# Shaping a nanobody against an SRPBCC family protein

The target is an SRPBCC family protein from Bacteroidota: MEIESRVGQVMASQKYVFQLLSDFNNIAKFIPNEQVSDFVSDADSCSFTINNIGKFGMRIIEREPSKLLKIANDYQVPFSFNMWIQLKDVDTKDTRVKITLRAELNPLLKVVAQKPLTSFVEALVTKMETIRE

The starting nanobody, numbered sequentially along its chain: QVKLEESGGGLVQAGGSLRLSCAASGSTSSIAFLGWFRQAPGKEREFVADINWRTRITYYADSVKGRFTIYRDNYKNTVYLQMNSLKPEDTAVYYCNALTSTNLTDYWGQGTQVTVSS

A model of the two together, with the target as the first chain:
């Protein structure tokens, strides 16, 4: 399963946005918190519990300065995934962002997961659009 | 692939107006933003304005705010740039640009010359 967000606009420099998103201690405020508990992070990784599903872990596995973050599973999770955050500068305080999520789901989970995962990546982009330098 | 065709450039006196047009064709469903950059001789290309294709929200460089207006055609894949109160500093080649959702890939038009005489 692959889900792509809309392209968002962030009124901050590409360098600032990349530096902010490159540290999971900063990313906590972008995680939708209505359904998440026990969030713990360091610069490269985080773990948390999704209510009624289980514990998840994520780790940044690739950083292309100012252009791309690649994120993968850090621990055993119900399904494997990768997430890409792509950035492109348009002007000094205008950065465009896109999130791609790829998940390896069994057939039963595919049917029920598409809307929640789509809403998750869209919510991330919406929260990123609130970033200011 | 997205193809972009600009028109409407020309020579105008300072204080005058021009309207540029850019028509998009090809894989236009991937367009996230459509708009304009410009490049004066010996300078780097700079952002002018664009419009979010889905939401119609517009964005402007500080140097053109209040003088330039970007808007979308209601019925075709065309964007317009209304340039008012033109200054000699606005003299440049104006390039239409489409930023697409596919890997944030840019597509560029051939450019149209705008010359503002004092």
């Amino acid at each position: 399963m692959e889900i792509e967000s809309r392209v968002g606009q962030v009124m901050a420099s590409q360098k600032y946005v990349f530096q902010l998103l490159s540290d999971f201690n900063n990313i906590a405020k972008f995680i939708p918190n209505e359904q998440v508990s026990d969030f713990v992070s360091d610069a490269d990784s985080c773990s948390f519990t999704i209510n009624n599903i289980g514990k998840f872990g994520m780790r940044i596995i690739e950083r292309e300065p100012s252009k791309l973050l690649k994120i993968a599973n850090d621990y055993q999770v119900p399904f494997s995934f990768n997430m890409w955050i792509q950035l492109k500068d348009v002007d000094t305080k205008d950065t465009r962002v896109k999130i791609t999520l790829r998940a390896e789901l069994n057939p039963l989970l595919k049917v029920v997961a598409q809307k929640p995962l789509t809403s998750f990546v869209e919510a991330l982009v919406t929260k990123m659009e609130t970033i200011r330098e | 692939q997205v193809k972009l065709e600009e028109s409407g450039g020309g020579l105008v006196q300072a204080g005058g107006s021009l309207r540029l047009s850019c028509a998009a064709s090809g894989s236009t469903s991937s367009i996230a933003f459509l708009g304009w950059f410009r490049q004066a001789p010996g300078k780097e290309r700079e952002f002018v304005a664009d419009i979010n294709w889905r939401t119609r929200i517009t964005y402007y460089a500080d140097s053109v705010k209040g003088r330039f207006t970007i808007y979308r055609d209601n019925y075709k894949n065309t964007v317009y740039l209304q340039m008012n109160s033109l200054k000699p500093e606005d003299t440049a080649v104006y390039y239409c640009n489409a930023l697409t959702s596919t890997n944030l890939t840019d597509y560029w038009g051939q450019g149209t010359q705008v010359t503002v005489s004092s």

Every structure and every effect on binding described here comes from computation, not experiment.

## Leucine 99 to glutamate

Should leucine 99 to glutamate go into affinity maturation? No; it is predicted to undermine binding severely. Leu99, in the binder's CDR3 loop, rests against the target's Lys88 and Arg96. An acid might seem a natural partner for them, yet the mutant has no reliable binding pose. Lysine and arginine have long hydrocarbon stems, which probably favor a nonpolar neighbor here.

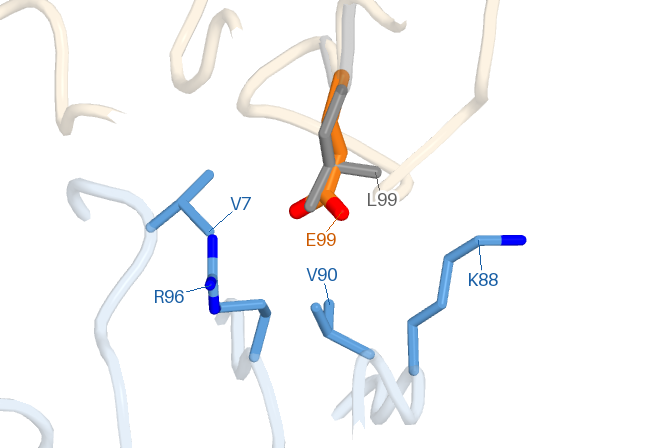
Leucine 99 to glutamate, overlaid on the earlier pose, with the old side chain gray, the new one orange, and target Val7, Lys88, Val90 and Arg96 blue. Each close-up shows one of several predicted models, with close polar atoms joined by dashes; the text counts only contacts that most of the models share.

## Phenylalanine 33 to leucine, arginine 54 to lysine

What do phenylalanine 33 to leucine and arginine 54 to lysine do to affinity? They lower it sharply in the prediction. Phe33 in CDR1 lies against target Val7 and Arg96, while Arg54 in CDR2 sits near the similarly charged target Arg6. The mutant cannot be placed with confidence. Leucine gives up the ring and lysine keeps the positive charge, but their effects cannot be separated.

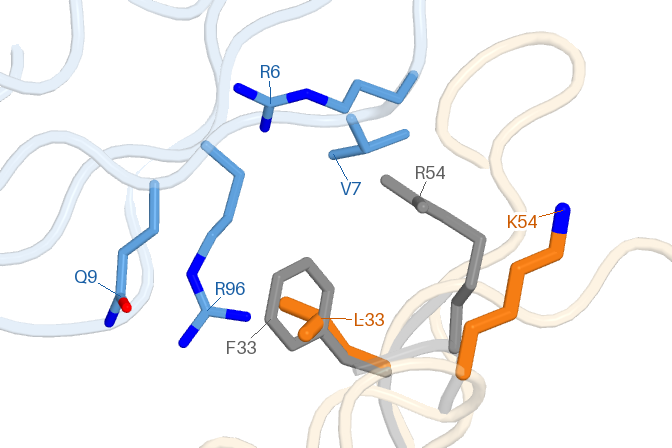
Phenylalanine 33 to leucine and arginine 54 to lysine, overlaid on the earlier pose beside target Arg6, Val7, Gln9 and Arg96.

## Threonine 102 to tryptophan, leucine 104 to phenylalanine

Do threonine 102 to tryptophan and leucine 104 to phenylalanine tighten or loosen the modelled complex? They tighten it, and this CDR3 mutant becomes the working design. Phe104 keeps leucine's contacts with target Val7, Gln86, Leu87, Lys88 and Lys98, and also reaches Arg96 and Val97. Thr102 only grazes target Lys98, and Trp102 adds just a brush with Glu4. The broader packing of Phe104 is the likelier cause, though neither change is tested alone.

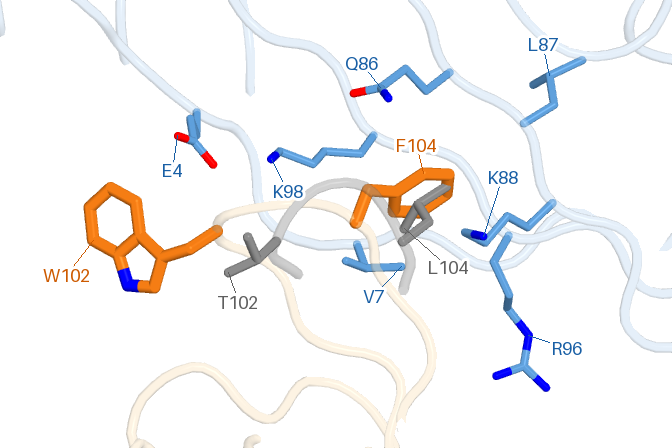
Threonine 102 to tryptophan and leucine 104 to phenylalanine, with target Glu4, Val7, Gln86, Leu87, Lys88, Arg96 and Lys98.

## Phenylalanine 104 to valine

What is your call on phenylalanine 104 to valine: keep, cut or indifferent? Cut; predicted binding is far worse. The ring spans target Val7 and the strands carrying Lys88 and Arg96, whereas valine yields no dependable pose. A short, branched side chain probably cannot cover that surface.

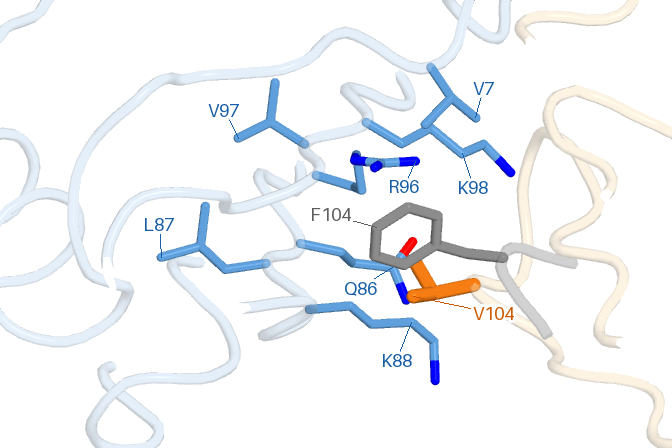
Phenylalanine 104 to valine, overlaid on the earlier pose with target Val7, Gln86 to Lys88, and Arg96 to Lys98.

## Asparagine 103 to tryptophan

Does asparagine 103 to tryptophan belong in affinity maturation? No; it is expected to damage binding badly. Asn103 in CDR3 only skims target Lys98, so that contact hardly explains why the mutant lacks a credible pose. Perhaps the bulky ring disturbs the loop beside Phe104.

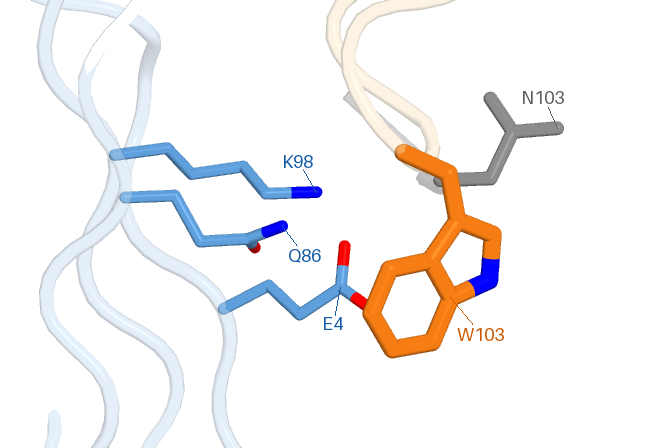
Asparagine 103 to tryptophan, with target Glu4, Gln86 and Lys98.

## Phenylalanine 33 to leucine, serine 101 to asparagine

How does affinity respond to phenylalanine 33 to leucine with serine 101 to asparagine? The computed affinity falls steeply. In the working design, Phe33 meets target Val7 and Arg96, and Ser101 in CDR3 makes a backbone hydrogen bond to target Lys98. The mutant's placement is uncertain. Both mutants carrying Leu33 fare poorly, which casts suspicion on it without isolating it.

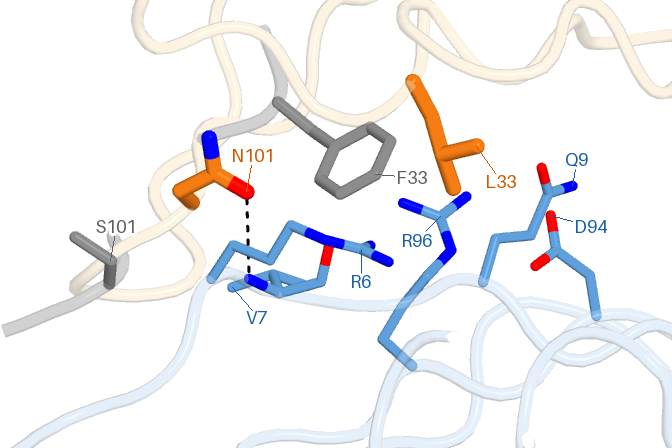
Phenylalanine 33 to leucine and serine 101 to asparagine, with target Arg6, Val7, Gln9, Asp94 and Arg96.

## Leucine 99 to isoleucine, threonine 100 to valine

Is the modelled complex tighter or looser with leucine 99 to isoleucine and threonine 100 to valine? Much looser. Leu99 leans on target Lys88 and Arg96, while its neighbor Thr100 has no lasting target contact. Both changes look conservative, yet no trustworthy pose emerges. The shifted branch at 99, the lost hydroxyl at 100, or both could be responsible.

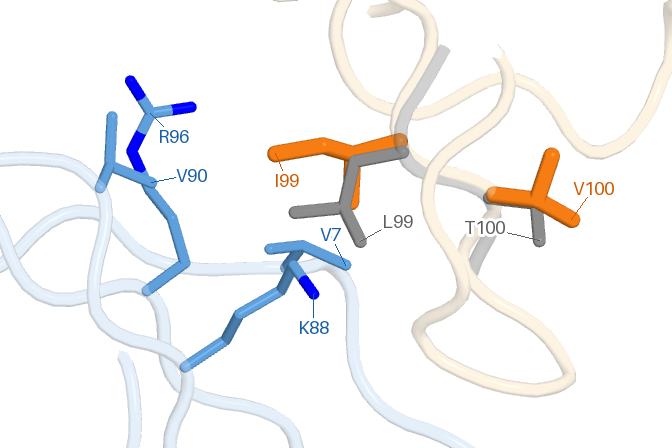
Leucine 99 to isoleucine and threonine 100 to valine, with target Val7, Lys88, Val90 and Arg96.

## Leucine 99 to tryptophan

Keep, cut or shrug at leucine 99 to tryptophan? Cut; predicted binding worsens greatly. Leucine's fit against target Lys88 and Arg96 gives way to an unresolved pose. Taken with the glutamate and isoleucine mutants, this suggests that the site needs leucine's size and shape as well as its nonpolar character.

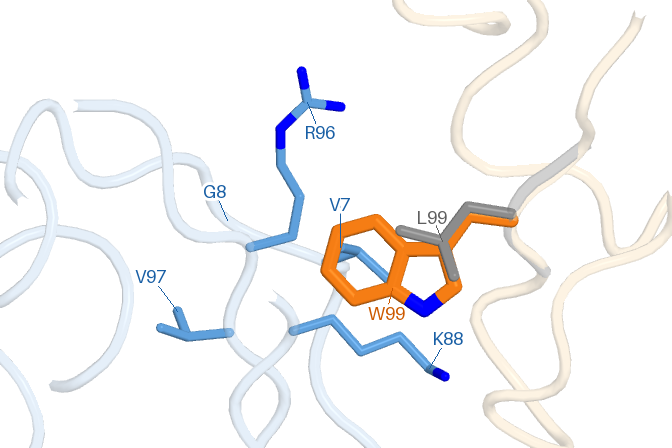
Leucine 99 to tryptophan, overlaid on the earlier pose with target Val7, Gly8, Lys88, Arg96 and Val97.

## Serine 101 to glycine

Should serine 101 to glycine be carried forward? No; it is predicted to weaken binding. The backbone hydrogen bond to target Lys98 survives, so the contacts do not explain the loss. Glycine may make CDR3 more flexible and costlier to hold in place.

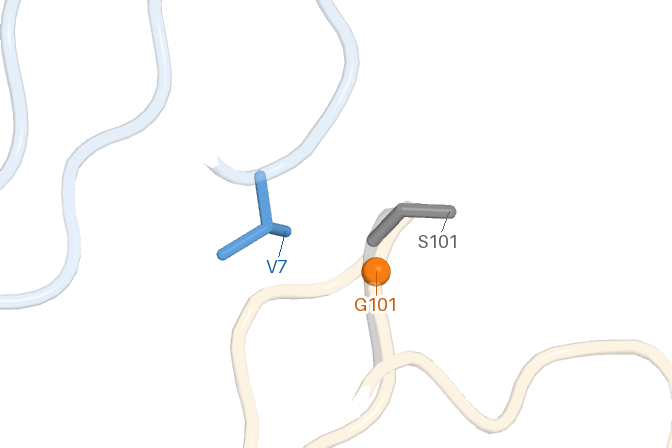
Serine 101 to glycine, with target Val7.

## Arginine 54 to proline, phenylalanine 104 to isoleucine

What happens to affinity with arginine 54 to proline and phenylalanine 104 to isoleucine? It drops heavily in the model, and no convincing pose remains. Proline removes a positive charge near target Arg6 but may strain CDR2. Isoleucine removes the ring lying across the target's strands. The valine mutant suggests that this loss could suffice, although proline may contribute.

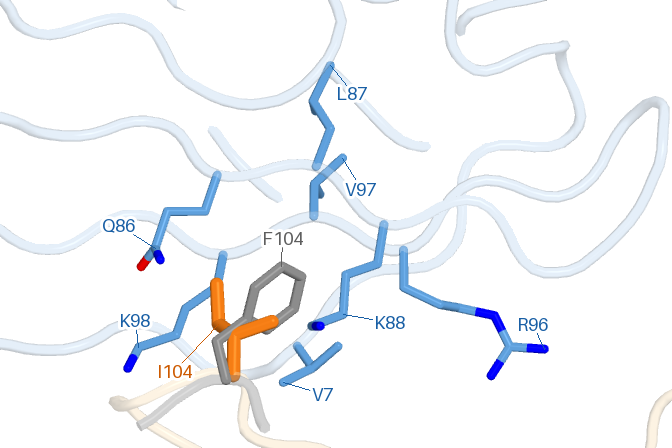
Phenylalanine 104 to isoleucine, overlaid on the earlier pose with target Val7, Gln86 to Lys88, and Arg96 to Lys98.

## Asparagine 103 to aspartate

Does asparagine 103 to aspartate tighten or loosen the complex? Neither; modelled binding is about the same, and the working design keeps Asn103. Both residues merely brush target Lys98, and the new charge forms no salt bridge. This position seems to tolerate a residue of similar size much better than tryptophan.

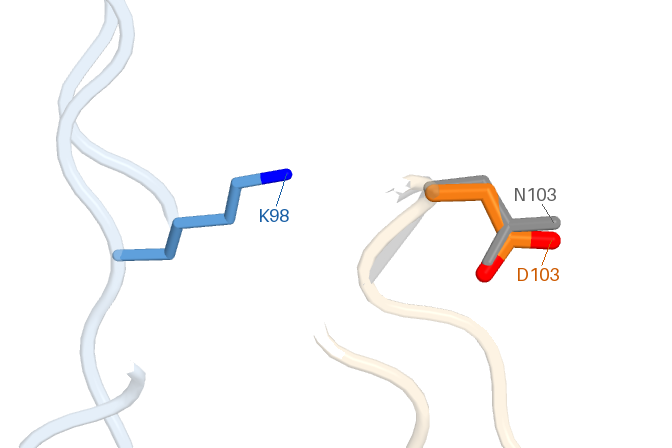
Asparagine 103 to aspartate, with target Lys98.

## Threonine 105 to glycine

How would you call threonine 105 to glycine: keep, cut or indifferent? Keep; predicted binding improves, and Gly105 joins the working design. Threonine's faint contact with target Lys88 disappears, but the binder's Asn103 gains a backbone hydrogen bond to target Glu4. Glycine's freedom at this spot may let CDR3 settle more favorably.

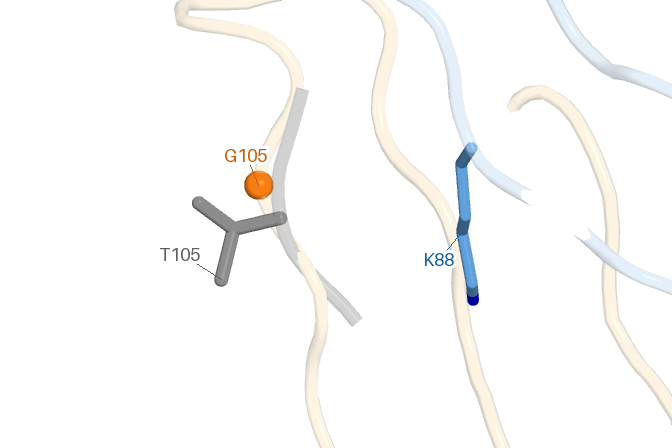
Threonine 105 to glycine, with target Lys88.

## Phenylalanine 33 to isoleucine

Would you take phenylalanine 33 to isoleucine into affinity maturation? No; computed binding suffers greatly. Phe33 now lies against target Val7, Gln9 and Arg96, and with isoleucine the binder finds no reliable placement. This lone change, consistent with the Leu33 mutants, suggests that the patch wants a broad, flat ring.

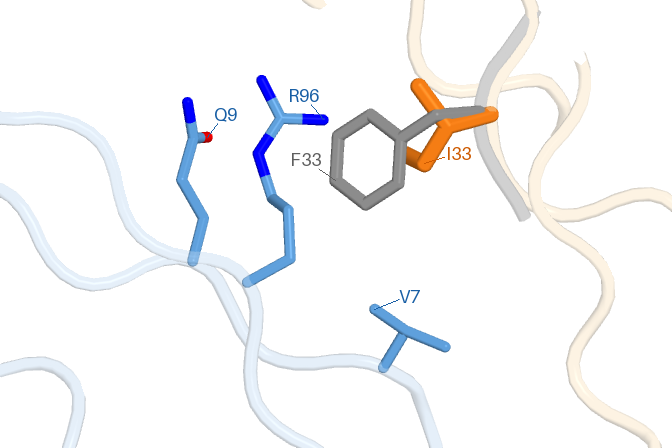
Phenylalanine 33 to isoleucine, overlaid on the earlier pose with target Val7, Gln9 and Arg96.

## Threonine 100 to serine

What does threonine 100 to serine do to affinity? It lowers the predicted affinity a great deal. A light touch on target Val7 vanishes. The binder's Asn103 also loses its backbone hydrogen bond to target Glu4, while Trp102 gains one to target Lys98. Threonine's methyl group, perhaps together with its hydroxyl, seems to help set the loop's shape.

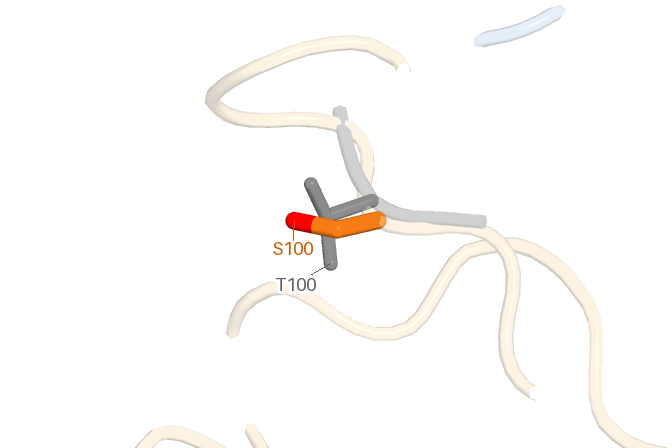
Threonine 100 to serine, with no target residue near enough to draw.

## Tyrosine 59 to serine

In the model, does tyrosine 59 to serine tighten or loosen the complex? It tightens it, and Ser59 enters the working design. Tyr59 in CDR2 both presses against target Gln9 and hydrogen-bonds to it, while serine keeps only the bond. Less packing does not explain a gain, but a small side chain may make that bond with less crowding.

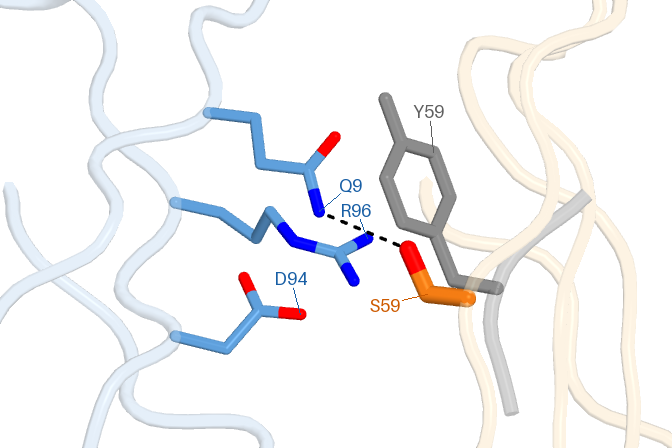
Tyrosine 59 to serine, with target Gln9, Asp94 and Arg96.

## What this target wants

The best design combines threonine 102 to tryptophan, leucine 104 to phenylalanine, threonine 105 to glycine and tyrosine 59 to serine: QVKLEESGGGLVQAGGSLRLSCAASGSTSSIAFLGWFRQAPGKEREFVADINWRTRITSYADSVKGRFTIYRDNYKNTVYLQMNSLKPEDTAVYYCNALTSWNFGDYWGQGTQVTVSS

Its predicted binding is far better than that of the starting nanobody, and its interface is modelled with confidence.

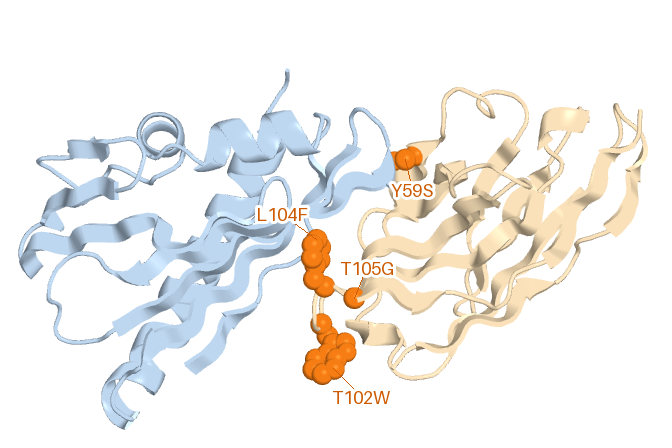
The whole final complex, with the target pale blue, the binder pale orange and the changed side chains as orange spheres.

The predictions favor aromatic rings at binder positions 33 and 104, both meeting target Val7 and Arg96. Phe104 also covers the adjoining strands and makes a backbone hydrogen bond to target Lys88. Leucine is preferred at 99, against target Arg96, and a small hydrogen-bonding residue at 59, facing target Gln9. CDR3 does best with Thr100, Ser101 and Gly105, probably for reasons of loop shape.

Other modelled contacts persist but go untested. The binder's Asp50 and Asp106 form salt bridges with target Arg96 and Lys88, respectively. Its Ala32 rests on target Val7, and its framework Phe47 on target Val90 and Asp91.

The predictions argue against replacing either ring with a smaller branched side chain, putting an acid or a bulky residue at 99, adding bulk at 103, or trimming the side chains at 100 and 101.